Student: The target is a SIR2 family protein from Pseudomonadota: MTDTAVIDSMDTSTGTDTIIADIAAALKARGVVPYLGPGAFALLPEADCPIPRTSLELAQRLNAKVAAPGRIRSQLTAVAQFIESRRHRKTLDGILNEIFKREVPATPVHAWLATLPAPPMIVDVWYDNTLESLLTADAGRSWGQIQGLSHPQGVGEWVKYYAPGGAEVEAAAASGWETLLYKPSGSATPAGNYLISDSDFVEILTEIDIQTPIPAVVQDRRAGRSFLYLGCRFDQEIQRTFARQIAKRSSDKHWAVIEGELSKNEARFLELQNITRLDLPLDEAIRRIGEAMAA

The starting minibinder is: SEDMNRYIRSLLKLMKKLLDKMKKYYKEYVDIVLDMIGYLKYLADNALLVIKEKEGEKDENLEKFLKTIDEYLKQAQEVKDEIDKNN

This is the structural model for those sequences.
């Protein structure tokens, strides 16, 4: 048994080391778009994290304000749709502002992403300002952000552009940013605009290939690049569909850091989208990738 | 119950919007629209169970919603069949 256990451990370790080396090499070549989800906040003690760390936790916060039937209450976009349909969109937005307009401690993942040398683009699908705050604090950094809008205010206006510090700028500024922060689901700051209900996602996803709700600069920066999913799960159809559409016409090689059991639908999604799973704790994965980058 | 009726009507409105886009732009949207219709149907079915449990199988809104969902799914299937015929 000792020889078998050693062989199995060496085979597993060798495969993991190969995946880590591939990610590190791609990052050094500026060939990676990190795709950040709320799961990064699991790295904070629960008492230190004032915001929901999962779609389920956010759905629970929304249910505490406006109760939804038990059959839909675990589905974030359905709860948001229910609140919007029962009350007013402004009520939903107000609840989200109360949840996300607050200081949030940076996680090791946010800190690591902020130290990467000028990644062309980082996608962040959560509504907090943690990464924005870190990038703003780096005064020498060339960056800016693009945030998704719910209910476009003009023909074809799906996003707004913001400089460091939150001032709105024209789309043309984005071509000069060395690092683009893309928040396709919107954000609490500066605008407090959220894509979260079924209506929000039906609007954007049905237009994504034709109306190009994804800005040209985002499409240019994803082209030929691999996505690295961090703090993301793909248990829900909307999560899978949204991620698939954002990574469309990028490349055929991606990675996700997901520790533990996969749901059947999640495993199928990873396989169909050519996403190689790195089965490690998230903090260990970024540490080892960072070490491999330095070697 | 009235809150559930509003919620279900909002889902049916989204399904109708998707179906209309599918009929108009089906080559460009077919896969994502079918995925979204399936997801909305799943949500509507769960919500309809709430109505059935509270109001019974003879509720007029329940019957109307089920009929409307059936109509939309039939139309979506007809568009899908037409697309597959060209493949």
């Amino acid at each position: 048994m000792t020889d078998t256990a050693v062989i199995d451990s060496m085979d597993t370790s060798t495969g993991t080391d190969t995946i880590i080396a591939d990610i590190a090499a791609a990052l050094k070549a500026r060939g990676v778009v990190p795709y950040l989800g709320p799961g990064a906040f699991a790295l904070l003690p629960e008492a230190d994290c004032p915001i929901p760390r999962t779609s389920l936790e956010l759905a629970q916060r929304l249910n505490a304000k406006v109760a939804a039937p038990g059959r839909i209450r675990s589905q974030l976009t359905a709860v948001a749709q229910f609140i919007e349909s029962r009350r007013h969109r402004k009520t939903l937005d107000g609840i989200l502002n109360e949840i996300f307009k607050r200081e949030v401690p940076a996680t090791p993942v946010h800190a690591w992403l902020a130290t990467l040398p000028a990644p062309p683009m980082i996608v962040d699908v959560w509504y907090d300002n943690t990464l924005e705050s870190l990038l703003t604090a780096d005064a020498g950094r060339s960056w800016g952000q693009i945030q998704g809008l719910s209910h476009p205010q003009g023909v074809g206006e799906w996003v707004k552009y913001y400089a460091p510090g939150g001032a709105e700028v024209e789309a043309a500024a984005a071509s000069g940013w060395e690092t683009l922060l893309y928040k396709p689901s919107g954000s609490a700051t500066p605008a407090g605009n959220y894509l979260i209900s079924d209506s929000d996602f039906v609007e954007i996803l049905t237009e994504i290939d034709i109306q190009t709700p994804i800005p040209a600069v985002v499409q240019d920066r994803r082209a030929g690049r691999s996505f690295l999913y961090l703090g993301c799960r793909f248990d829900q159809e909307i999560q899978r569909t949204f991620a698939r559409q954002i990574a469309k016409r990028s490349s055929d090689k991606h990675w996700a850091v997901i520790e533990g059991e996969l749901s059947k639908n999640e495993a199928r999604f990873l396989e169909l989208q050519n996403i190689t799973r790195l089965d490690l704790p998230l903090d260990e994965a970024i540490r080892r990738i960072g070490e491999a980058m330095a070697a | 119950s009235e809150d559930m009726n509003r919620y279900i009507r909002s889902l049916l409105k989204l399904m109708k919007k998707l179906l209309d886009k599918m009929k108009k732009y089906y080559k460009e949207y077919v896969d994502i629209v079918l995925d979204m219709i399936g997801y909305l149907k799943y949500l509507a079915d769960n919500a309809l169970l709430v109505i059935k449990e509270k109001e019974g199988e003879k509720d007029e809104n329940l019957e109307k919603f089920l009929k409307t969902i059936d109509e939309y799914l039939k139309q979506a299937q007809e568009v899908k069949d037409e697309i597959d015929k060209n493949n």

Every structure and outcome here comes from computation, with nothing measured in the lab. What does S10D do in the binder?

Tutor: It scores about level with the start, which remains the reference. On helix 1, serine's hydrogen bond to target Q81 gives way to one from aspartate to target S85, apparently an even trade.

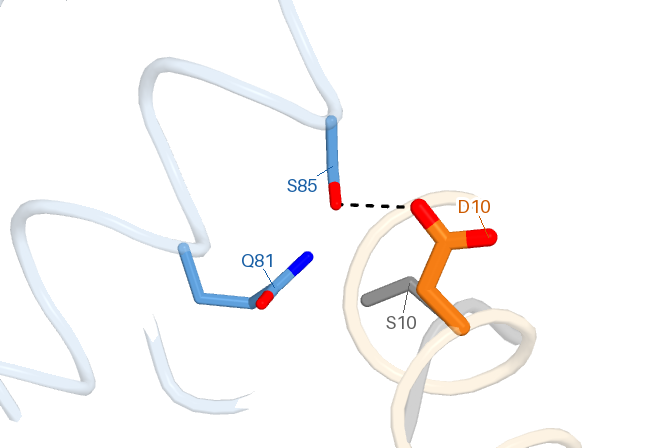
S10D beside target Q81 and S85, with the old side chain gray, the new one orange and target residues blue. Only one of the repeated predictions is pictured each time, with dashes for its possible hydrogen bonds; the text counts only contacts that most of the models share.

Student: What about L14K?

Tutor: That is a large predicted loss. L14, on helix 1, rests against target D198 and S199, and with lysine the binder cannot be placed reliably. Despite the nearby acid, this spot may be too enclosed for a charged group.

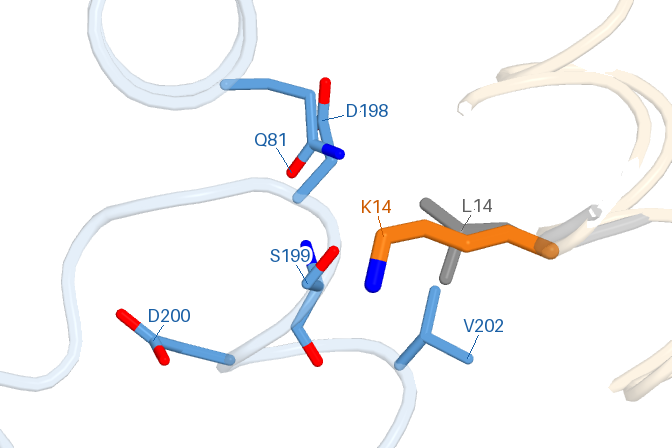
L14K overlaid on the earlier pose, near target D198, S199 and V202.

Student: And R6Q?

Tutor: The score hardly moves, so it is not kept. Either side chain only grazes target S85 and R86 from helix 1, leaving little to gain or lose.

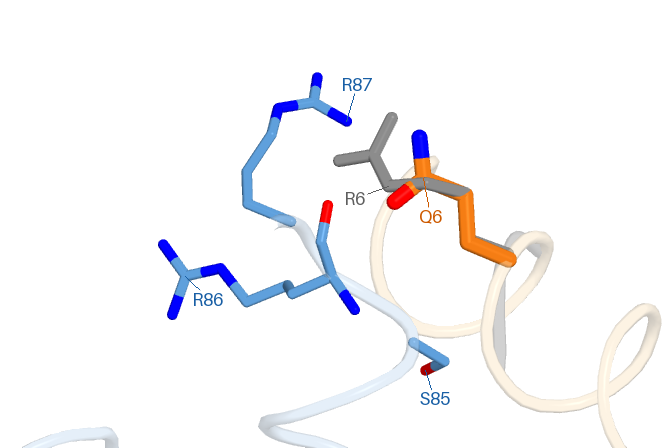
R6Q near target S85, R86 and R87.

Student: How does Y29K/D35K fare?

Tutor: It scores above the start and becomes the reference. In the binder's loop, Y29 touches target T206 and I210 and hydrogen-bonds to the T206 backbone; lysine lies against target D209 instead. On helix 2, D35 pairs with target R244 but sits near the like-charged E237, and lysine reverses that arrangement. Neither mutation can be credited alone.

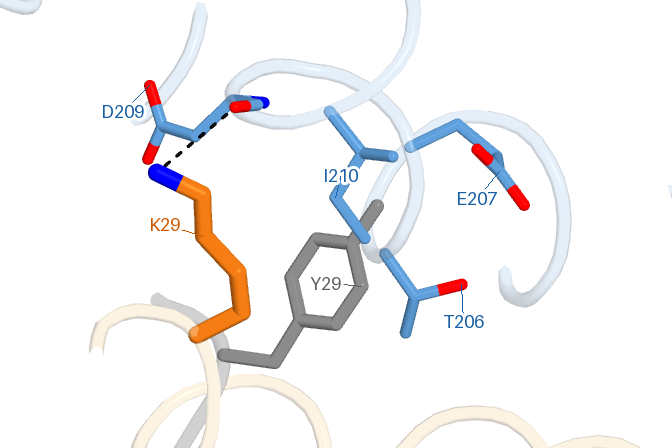
Y29K with target T206, D209 and I210.

Student: What happens with L14K/L49W?

Tutor: This candidate scores far below the reference. It replaces leucines touching target S199 and, from helix 2, target R71, and no dependable binding arrangement emerges. L14K does the same alone, so it could account for the loss.

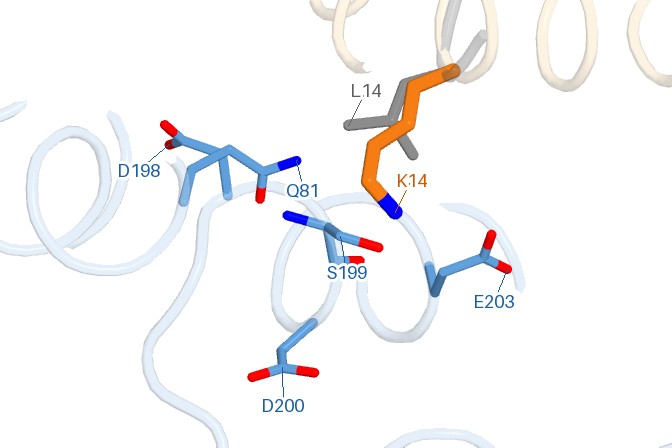
L14K superimposed on the earlier pose, by target D198, S199 and E203.

Student: And Y7E?

Tutor: It is predicted to bind far more weakly. The Y7 ring on helix 1 nestles against target I72, Q81 and F82, while the glutamate variant has no clear placement. A smaller, charged side chain probably cannot cover that largely nonpolar patch.

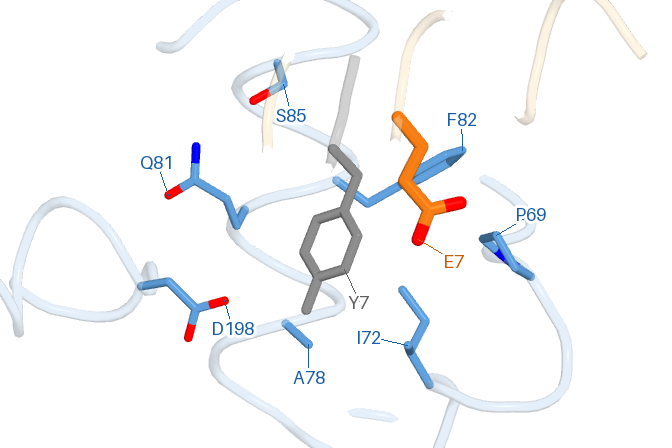
Y7E among target I72, Q81 and F82.

Student: What does Y25I/L43K give?

Tutor: A large predicted loss. Isoleucine on helix 1 scarcely reaches target I210, which Y25 leans on. On helix 2, K43 turns a marginal contact into a hydrogen bond to target T77 and a salt bridge with D198. Those bonds may not repay stripping water from lysine, though losing Y25 could also be responsible.

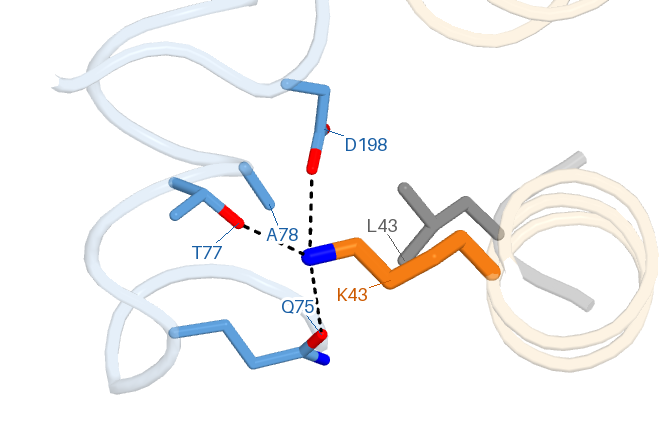
L43K with target T77, A78 and D198.

Student: How about L18K?

Tutor: It scores far above the reference and replaces it. Lysine keeps this helix 1 position against target V202 and T206 and adds a hydrogen bond to the V202 backbone. Its carbon chain can pack while its tip bonds. The binder also shifts, bringing its L14 onto target V202 and its Y39 onto target F201, so the gain may reflect the whole fit.

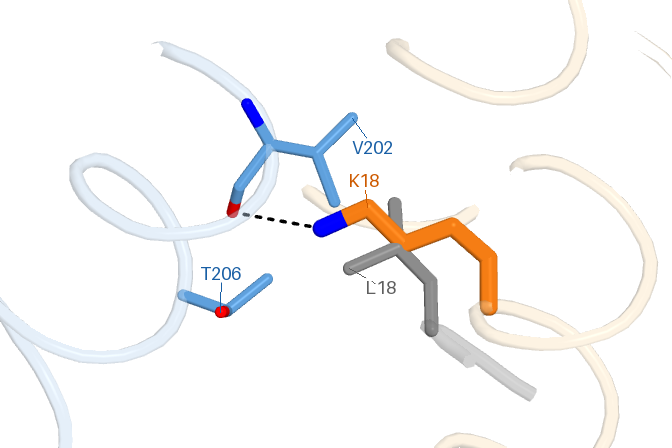
L18K beside target V202 and T206.

Student: What follows from L14P?

Tutor: Predicted binding is much weaker. Leucine covers target D198, S199 and V202, whereas proline only brushes the last two. The binder moves, and its Y39 loses a hydrogen bond to target D198. Proline lacks a backbone amide hydrogen, so it may also distort helix 1.

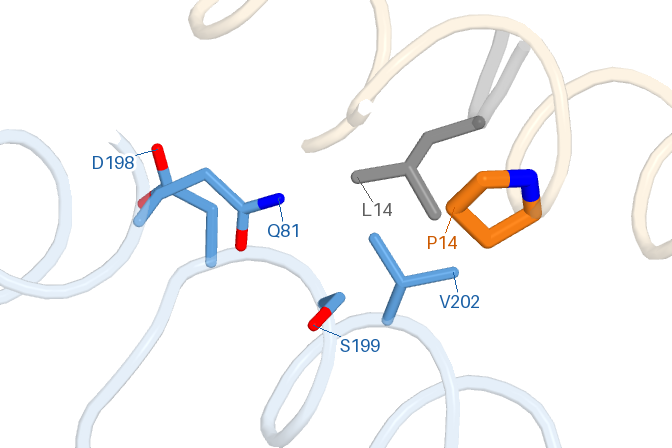
L14P with target D198, S199 and V202.

Student: And L62D?

Tutor: It is essentially a tie, and the reference stands. Neither residue at this helix 3 position makes lasting contact with the target.

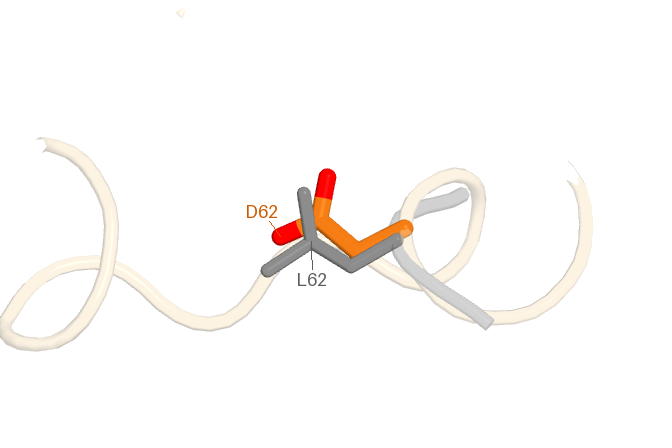
L62D, with no target residue near enough to draw.

Student: Where does R6S/L49W land?

Tutor: It scores below the reference. Binder position 6 stays peripheral. L49 touches target R71 and I72, but tryptophan keeps only R71, and binder V50 also loses I72. The bulky ring may fit poorly, although its effect is not isolated.

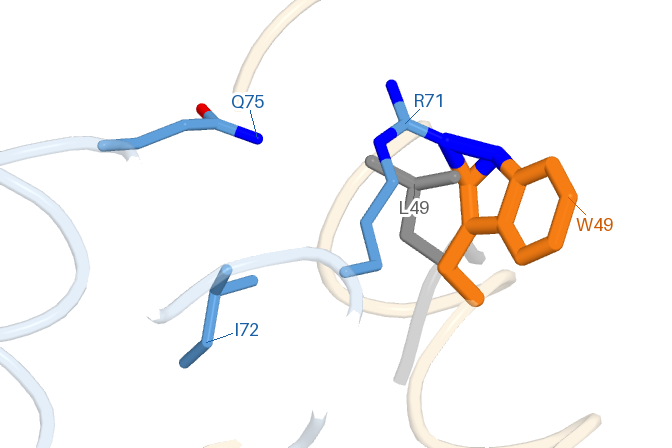
L49W near target R71, I72 and Q75.

Student: What about K17R/K18L/K35D?

Tutor: Together they bring a large predicted loss. On helix 1, arginine fails to keep K17's salt bridge with target E203, and L18 cannot hydrogen-bond to the target V202 backbone. D35 sits near the like-charged target E237, and the binder shifts. Any of these could contribute.

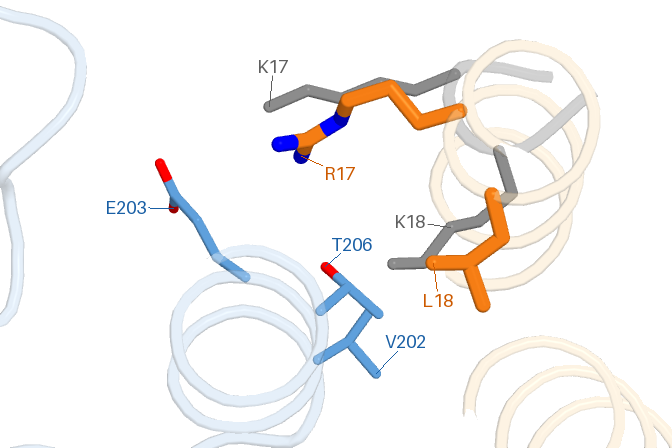
K18L and K17R with target V202, E203 and T206.

Student: And M4W/Y7V/N46A?

Tutor: This candidate falls far below the reference. Beforehand, M4 on helix 1 touches target P69, Y7 covers target I72 and F82, and N46 on helix 2 hydrogen-bonds to target Q75. Afterwards, the binder's position is uncertain. Given Y7E, losing the ring is a plausible cause.

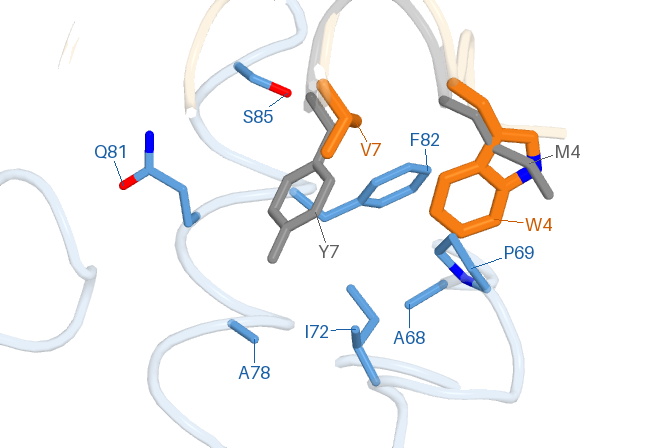
Y7V and M4W laid over the earlier pose, near target P69, I72 and F82.

Student: How does L11A/K18L/K35D do?

Tutor: It is predicted to bind more tightly and becomes the reference. On helix 1, L11 skims target Q81 and D198, while alanine makes no steady contact. L18 gives up lysine's hydrogen bond and sits against target V202 and L205. Where K35 hardly engages, D35 touches target T241, pairs with R244 and hydrogen-bonds to Q245.

The same two reversions accompany a large loss alongside K17R, so context matters. Alanine may give the helices room to settle, but no candidate tests it alone.

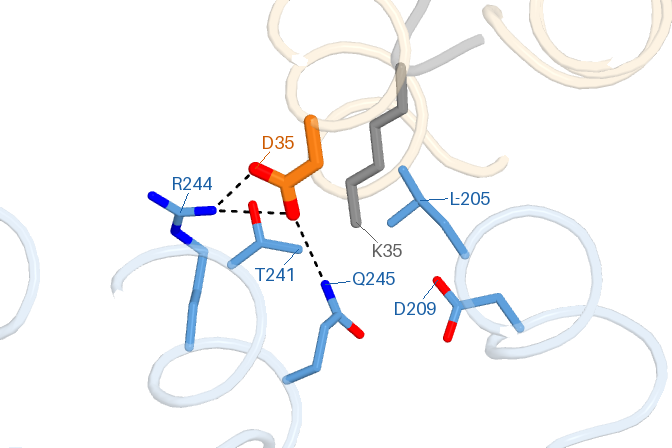
K35D among target T241, R244 and Q245.

Student: What does D35S/Y42N change?

Tutor: The score stays much the same, so neither mutation is kept. Serine trades the salt bridge for hydrogen bonds to target E237, T241 and R244, and removes the like-charge pairing with E237. Along helix 2, N42 loses tyrosine's hydrogen bond to target T77. These effects may be small or may cancel.

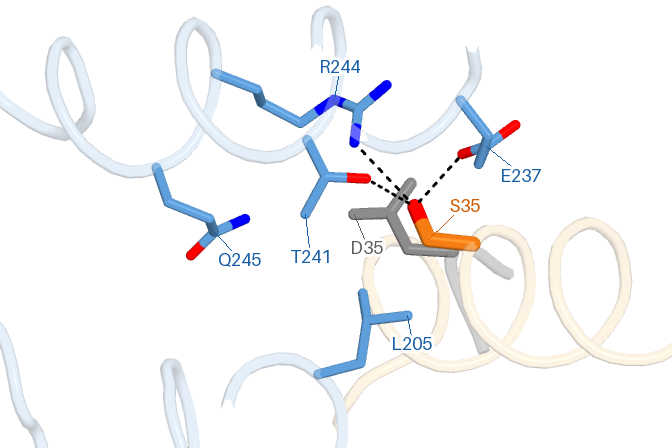
D35S with target E237, T241 and R244.

Student: And L43N?

Tutor: The predicted loss is large. Leucine lies against target D198; asparagine meets target A78 instead, and the binder shifts, its K17 and K21 losing contacts with target T206. The earlier candidate containing L43K also drops sharply, suggesting this position prefers a nonpolar side chain.

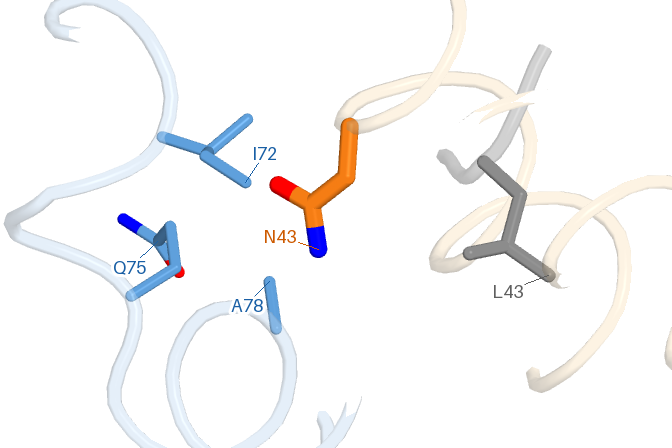
L43N near target I72, Q75 and A78, with the old binder laid onto the new pose.

Student: What about D31E/G38E/L49I?

Tutor: It scores on a par with the reference, which stays. All three lie on helix 2. E31 preserves the salt bridge with target K248, and I49 still touches target R71 and I72. E38 brings a like charge near target E237, with no evident net cost.

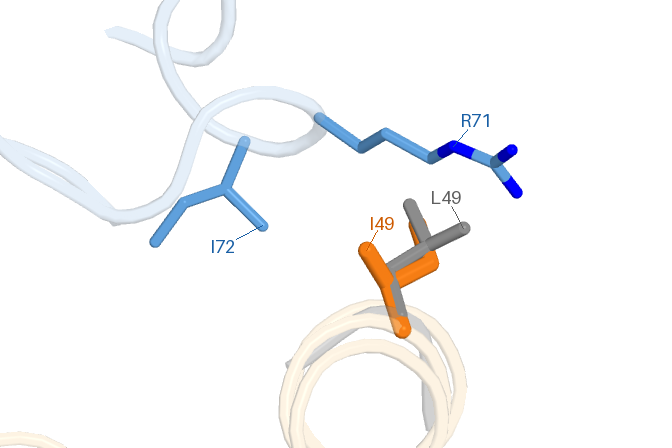
L49I beside target R71 and I72.

Student: Which design is best overall?

Tutor: The L11A/K18L/K35D candidate, which scores far above the start. With positions 18 and 35 restored, its net mutations are just L11A/Y29K: SEDMNRYIRSALKLMKKLLDKMKKYYKEKVDIVLDMIGYLKYLADNALLVIKEKEGEKDENLEKFLKTIDEYLKQAQEVKDEIDKNN

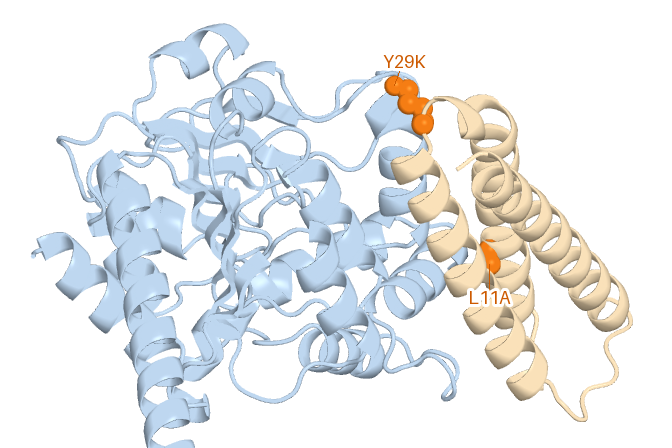
The final complex, with the target pale blue, the binder pale orange and side chains differing from the start as orange spheres.

Student: So what does this target want from a binder?

Tutor: The predictions favor an aromatic ring at binder position 7, against target I72, Q81 and F82, and leucines at 14 and 43, beside target D198. Binder Y39 covers target F201, V202, L205 and I238, though no candidate varies it. Leucine or isoleucine seems to suit position 49, over target R71 and I72. Position 18 meets target V202 with leucine or lysine, depending on the accompanying mutations.

Around these, the best design has a small residue at 11, lysine at 29 by target D209, and acids at 31 and 35 facing target K248 and R244, with serine also tolerated at 35. The predictions argue against lysine or proline at 14, losing the ring at 7, polar residues at 43 and probably tryptophan at 49. They favor preserving the central packing over adding a charge merely because an opposite one lies nearby.